Side-chain replacements in a minibinder against a MarR family regulator

The target was a DNA-binding transcriptional regulator of the MarR family from Paracoccaceae, possibly a single domain of it. Its site combined charged and small helical residues with neighbouring loops.

Target sequence: MPNTVFPSKRLTYLLEIIANEAIAGNDAIFLRELGYSIREVRVLRIVDDNPGITFVDVWDKSGLERSLTSRILQKLLGDGLLVRTSSGTDARKYHLSTSEAGKALRERGRAVSDALEGLLLGTFPPEDRQRLFEQIERLGQWVRSDDYKRALEEYPAAKTDPKP

Starting minibinder, 85 residues: SLRRRREEEIRELLEAARREFEEAARRGSKFARYIAKAIDEILSGEVRISLAVINVFRSALREVGGGSRERLRRILRELAEVLRS

Predicted starting complex, target first:
């Protein structure tokens, strides 16, 4: 069999490798263009989408470790991109929103993300990019669906033959 | 006092930047509109200015046309220098 760029042609493996390499390159661009990592922009986006959000909800939505989430929030607050809101009755809890500078960074981050997606897909003609995106969205909807999850749960266990 | 004079310089630089970003906002830039509002938050004392915020303002220079872009680049450089000193 001829040599191949990937040791396996399983889609899940290919998607993982492609995503990891693209994310690593994108993070360098985020740092250069925005001065913030992908993770920091993710946290900013979560707060901007959910004004008044608490620390616990940011941590849960971010998928990051608690200490890292706290460190990122303190950085964004100290930089003036987030503000504390006083609408809560418990002064010990974070209630957060974006400042106008934070909203500006979120908007710039969206533009950078759009441009980086264009570079990722640059090997494809425009028609093929649209078709690829549509198929990836279709797959993404499927893997999140109850039907797919139910099919996995119903997968029969293979019978194991007794070993001598 | 030197502190009061410096604060006045920062305010003047921020107001100059605000005028340029407002013009870009009138031409349709959402990014420039957020920045103009961010400057208002700083001038009102609701948000402290920082070098990080100035860098956010710099990232919008691509949305500002010709001569306004050059004026803004200079204003933002001077503002950053005042904050470092």
């Amino acid at each position: 069999m001829p040599n191949t760029v990937f040791p396996s042609k399983r889609l899940t493996y290919l998607l993982e490798i492609i995503a990891n390499e693209a994310i690593a390159g994108n993070d360098a661009i985020f740092l250069r263009e925005l001065g913030y990592s992908i993770r920091e922009v993710r946290v900013l986006r979560i707060v901007d989408d959910n004004p008044g959000i608490t620390f616990v909800d940011v941590w849960d939505k971010s998928g990051l470790e608690r200490s890292l989430t706290s460190r990122i929030l303190q950085k964004l607050l100290g930089d003036g991109l987030l503000v504390r809101t006083s609408s809560g009755t418990d002064a010990r809890k974070y209630h957060l929103s974006t400042s106008e500078a934070g909203k500006a960074l979120r908007e710039r981050g969206r533009a950078v993300s759009d441009a980086l997606e264009g570079l990722l897909l640059g090997t494809f003609p425009p028609e093929d990019r649209q078709r690829l995106f549509e198929q990836i969205e279709r797959l993404g909807q499927w893997v999140r669906s109850d039907d797919y999850k139910r099919a996995l749960e119903e997968y029969p266990a293979a019978k194991t033959d007794p070993k001598p | 006092s030197l502190r009061r004079r410096r604060e006045e310089e920062i305010r003047e630089l921020l107001e100059a930047a605000r005028r340029e970003f407002e013009e870009a906002a009138r031409r349709g830039s959402k990014f420039a509109r957020y920045i103009a509002k961010a400057i208002d938050e700083i001038l009102s004392g609701e948000v402290r200015i920082s070098l990080a915020v100035i860098n956010v303002f710099r990232s919008a220079l691509r949305e500002v046309g010709g001569g306004s872009r050059e004026r803004l680049r200079r204003i933002l450089r001077e503002l950053a220098e005042v904050l470092r000193s």

On the target, the site centred on a helical stretch from Glu100 to Arg108, along with Asp79 and Gly80. The binder faced it mainly with its second and third helices. All structures and outcomes here were computed, not measured. Each step was built on, and compared with, the best design so far, called the reference.

The first step combined Phe31→Glu and Lys37→Arg in the binder's second helix. Phe31 had rested against target Ala104 and Arg108, and Lys37 against target Glu100. Introduced together, the replacements improved predicted binding, and both were kept. Glu31 still touched target Arg108, and Arg37 target Glu100. An acid may have suited the positive arginine, but this step did not separate the two replacements.

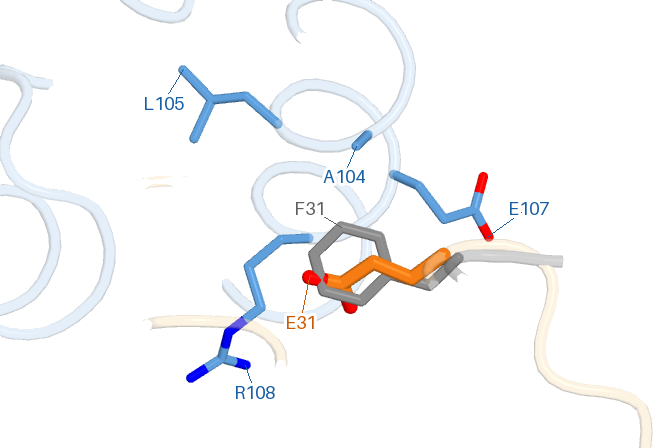
Phe31→Glu near target Ala104 and Arg108, with the old side chain gray, the new one orange and target residues blue. These views use one predicted model apiece and draw its polar contacts as dashes; the text counts only contacts that most of the models share.

The second step tried Ala38→Leu, Glu41→Lys and Ser59→Asp. Ala38 had sat against target Glu100 and Ala101, Glu41 had hydrogen-bonded to the backbone of target Glu100, and Ser59 had grazed target Glu33 and Arg108. Grafting these onto the reference greatly loosened its predicted grip, and they were dropped. No reliable bound arrangement emerged. Leucine may have crowded the target helix, though any of the three could have contributed.

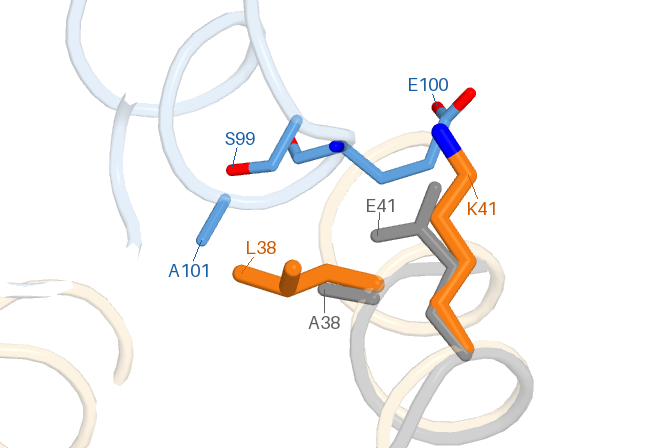
Glu41→Lys and Ala38→Leu, laid onto the earlier pose beside target Ser99, Glu100 and Ala101.

The third step made Glu41→Tyr alone, replacing the side chain bonded to the backbone of target Glu100. The target was predicted to find this variant a far looser partner, so Glu41 stayed. The binder could not be placed with confidence. A bulky ring probably could not reproduce that hydrogen bond in the space available.

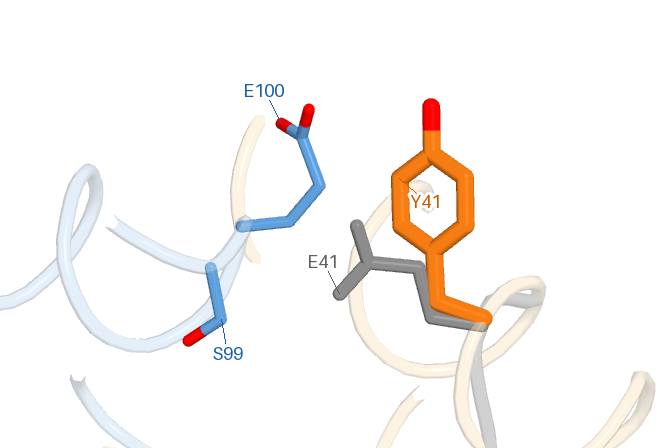
Glu41→Tyr, laid onto the earlier pose beside target Ser99 and Glu100.

The fourth step made Val53→Ile in the third helix, where valine had touched target Gly80 and Ala101. The variant was expected to bind more strongly than the reference, and took its place. Isoleucine met the same residues, so its extra carbon probably filled the space beside these small neighbours better.

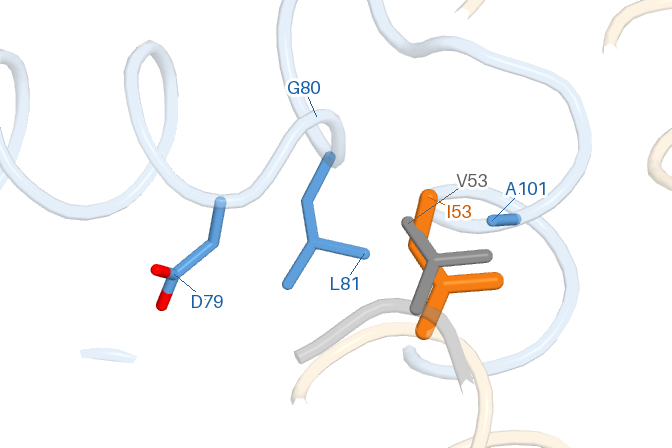
Val53→Ile beside target Asp79, Gly80, Leu81 and Ala101.

The fifth step paired Glu31→Val with Val56→Tyr. Glu31 had lain against target Arg108, and Val56 against target Ala104 and Leu105. In this variant the modelled association was far weaker, and the reference stood. No dependable structure showed why. Tyrosine may have been too large between the helices, and losing the acid may also have mattered.

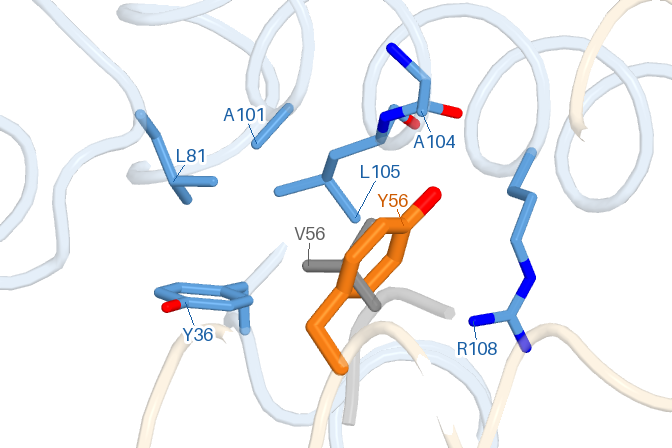
Val56→Tyr among target residues including Ala104, Leu105 and Arg108.

The sixth step made Glu31→Phe, restoring the starting residue where glutamate had touched target Arg108. With phenylalanine present, predicted binding appeared diminished, so Glu31 remained. The ring touched target Ala104 and Arg108, but a backbone hydrogen bond between binder Ser59 and that arginine disappeared. Because binder Arg37 was unchanged, this isolated a preference for glutamate over phenylalanine, plausibly through charge.

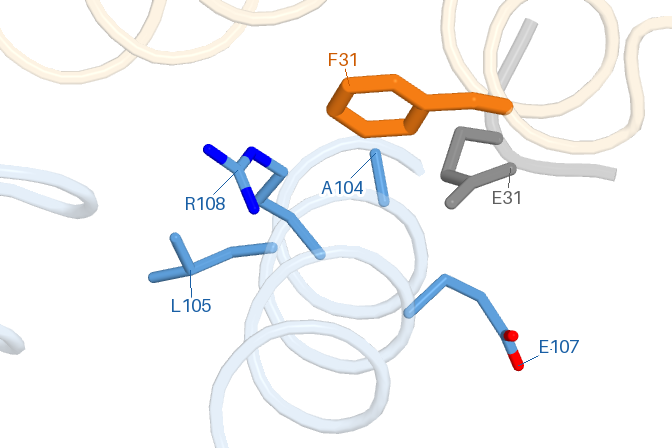
Glu31→Phe beside target Ala104, Leu105, Glu107 and Arg108.

The seventh step combined Glu31→Gln, Ala38→Leu and Ser50→Asn. On the target, the old residues had respectively touched Arg108, sat against Glu100 and Ala101, and hydrogen-bonded to the Asp79 backbone. When introduced, the set severely impaired predicted binding and was discarded. No trustworthy pose remained. Leu38 had now appeared in two large losses, which suggested crowding without isolating it.

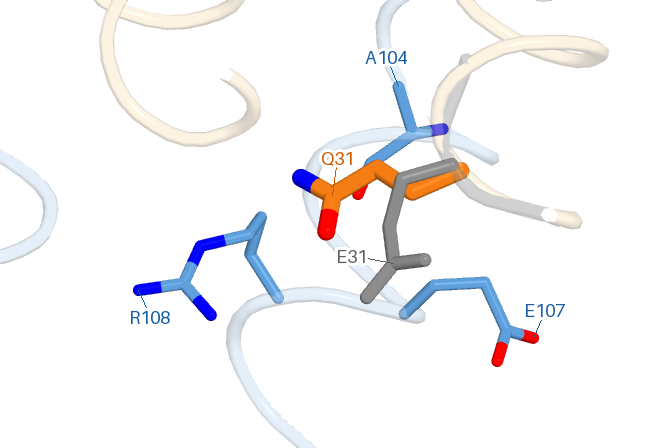
Glu31→Gln, laid onto the earlier pose beside target Ala104, Glu107 and Arg108.

The eighth step brought Glu31→Asp, Ile35→Met and Glu41→Gln. Glu31 had touched target Arg108 and Ile35 target Ala104, while Glu41 had bonded to the backbone of target Glu100 despite their like charges. Grafting these on improved the predicted grip, and all three were carried forward.

Asp31 formed a salt bridge with target Arg108, whereas Met35 only brushed the target. Gln41 kept the backbone bond and lay against target Ser99 and Glu100. Binder Val56 gained a backbone hydrogen bond with target Arg108, while binder Lys30, Ile53 and Val56 lost contact with target Glu107, Ala101 and Leu105, respectively. Better charge matching was a likely reason for the gain, though no single replacement could be credited.

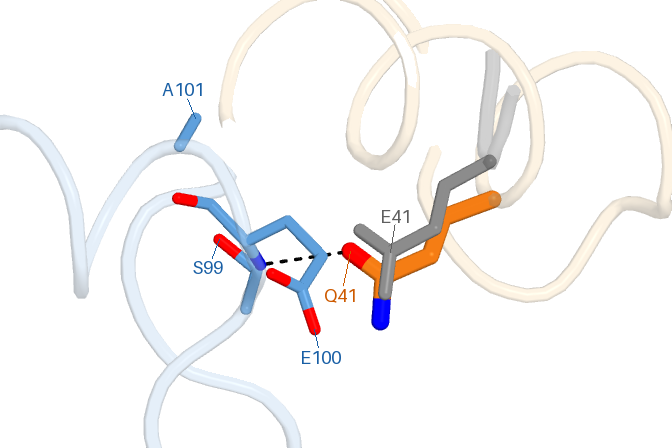
Glu41→Gln beside target Ser99, Glu100 and Ala101.

The ninth step made Ala38→Glu, where alanine had nestled against target Glu100 and Ala101. The target was predicted to find this a much looser partner, and Ala38 stayed. The complex had no convincing arrangement. As with leucine, size was a plausible cause, here perhaps compounded by repulsion from the target's glutamate.

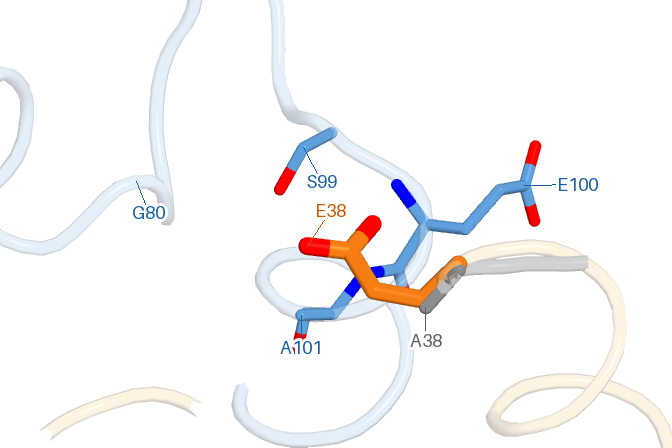
Ala38→Glu, laid onto the earlier pose beside target Gly80, Ser99, Glu100 and Ala101.

The tenth step paired Ala52→Pro with Ile53→Gln, at positions that had touched target Asp79 and Gly80, respectively. The variant was expected to bind far more weakly than the reference and was set aside. Its placement was uncertain. Proline might have disturbed the helix, or polar glutamine might have suited a snug nonpolar position poorly.

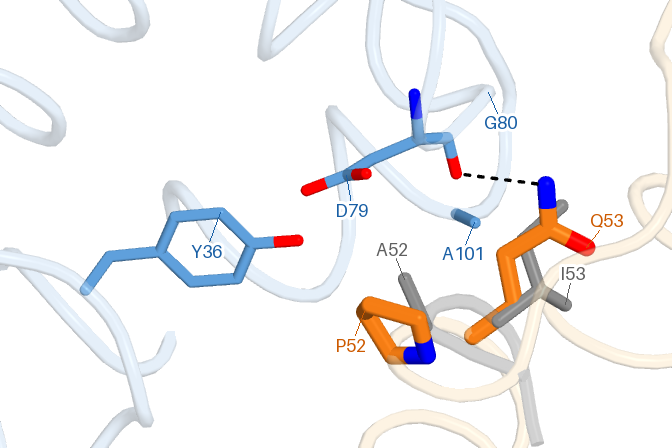
Ile53→Gln and Ala52→Pro near target Tyr36, Asp79, Gly80 and Ala101.

The eleventh step combined Tyr34→Arg, Gln41→Glu and Ala52→Pro. Tyr34 had covered target Lys103, Ala104 and Glu107, Gln41 had bonded to the backbone of target Glu100, and Ala52 had touched target Asp79. The modelled association was about as strong as in the reference, which was retained.

Arg34 formed a salt bridge with target Glu100, and Glu41 kept the backbone bond but brought back the like charge. Pro52 still touched target Asp79. Binder Ser59 settled against target Arg108, while binder Arg62 lost its salt bridge with target Glu33. Gains and losses may have cancelled. Proline's tolerance here pointed to Gln53 as the likelier problem in the previous step.

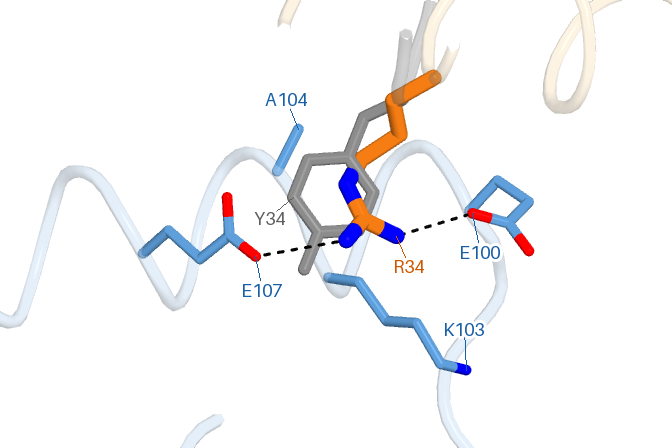
Tyr34→Arg beside target Glu100, Lys103, Ala104 and Glu107.

The twelfth step made Ser59→Leu, where serine had only skimmed target Arg108. With leucine present, predicted binding appeared essentially unaffected, and Ser59 stayed. Leucine did lean on the arginine, but added contact with a flexible, charged side chain evidently offered little.

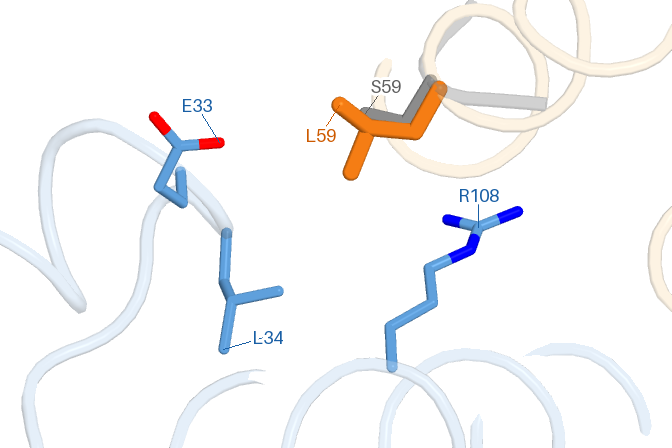
Ser59→Leu beside target Glu33, Leu34 and Arg108.

The thirteenth step tried Asp31→Glu, Tyr34→His and Ser68→Ala. Asp31 had paired with target Arg108, Tyr34 had spanned target Lys103, Ala104 and Glu107, and Ser68 had made no lasting target contact. Introducing them impaired predicted binding, and none was kept. Neither Glu31 nor Ala68 held a consistent contact, and His34 hydrogen-bonded to target Glu100 but otherwise met only Lys103. Binder Arg62 traded its bridge with target Glu33 for a place near the like-charged target Arg108. Lost salt bridges and a smaller ring probably outweighed new contacts at binder Ile53 and Ser59.

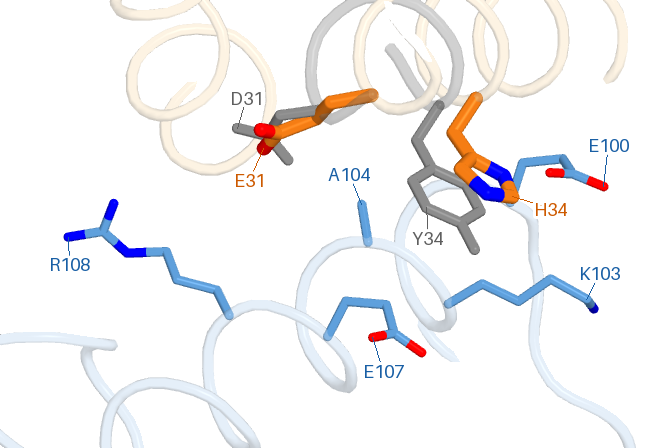
Tyr34→His and Asp31→Glu beside target Glu100, Lys103, Ala104, Glu107 and Arg108.

The fourteenth step combined Asp31→Glu and Tyr34→His with Gln41→Glu. The old residues had supplied the bridge to target Arg108, the ring across the target helix and the bond to the target Glu100 backbone. Grafting these on loosened the predicted grip, leaving the reference in place. This time Glu31 kept the salt bridge, His34 merely hydrogen-bonded to target Glu100, and Glu41 held its backbone bond beside a like charge. Loss of tyrosine's broad contact, shared with the previous step, was a plausible but unisolated cause.

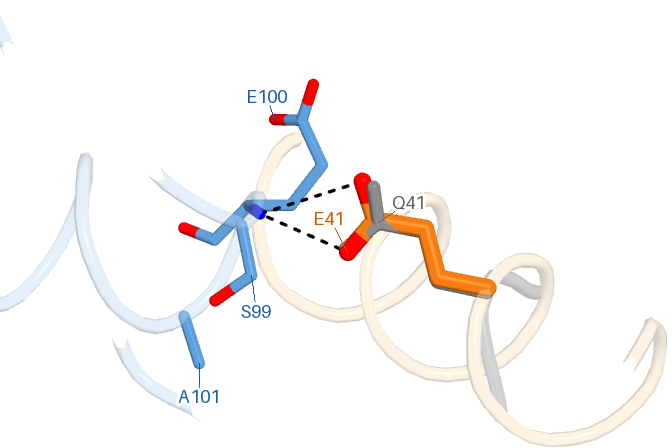
Gln41→Glu beside target Ser99, Glu100 and Ala101.

The fifteenth step made Ile53→Ser, where isoleucine had rested on target Gly80. The target was predicted to find this a far looser partner, so Ile53 stayed. Serine scarcely reached target Asp79, and the backbone hydrogen bonds linking binder Ser50 to target Asp79 and binder Val56 to target Arg108 vanished. Isoleucine's nonpolar bulk probably helped seat the surrounding interface.

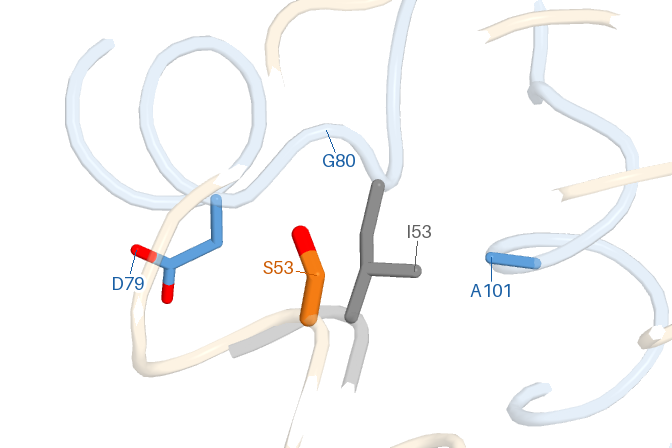
Ile53→Ser beside target Asp79, Gly80 and Ala101.

The best design came from the eighth step and was predicted to bind far better than the start, with a confidently modelled interface. It carried Phe31→Asp, Ile35→Met, Lys37→Arg, Glu41→Gln and Val53→Ile.

Final sequence: SLRRRREEEIRELLEAARREFEEAARRGSKDARYMARAIDQILSGEVRISLAIINVFRSALREVGGGSRERLRRILRELAEVLRS

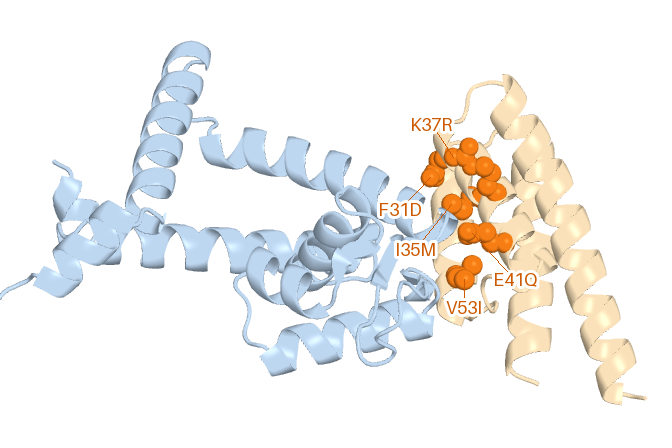
The final complex, with the target pale blue, the binder pale orange and side chains that differ from the start as orange spheres.

Along the binder's second helix, the predictions favored an acid at 31 facing target Arg108, a broad contact such as tyrosine at 34, and a small alanine at 38. Position 41 appeared to need a hydrogen bond to the backbone of target Glu100, supplied in the best design by neutral glutamine. In the third helix, they favored nonpolar isoleucine at 53 over target Gly80, supported by binder Ser50, Val56 and Arg62 bonding to target Asp79, Arg108 and Glu33, respectively. They disfavored phenylalanine at 31, glutamate at 38, tyrosine at 41 and serine at 53. Binder His34, Leu38, Lys41, Gln53 and Tyr56 also looked worth avoiding, although each was tried only alongside other replacements.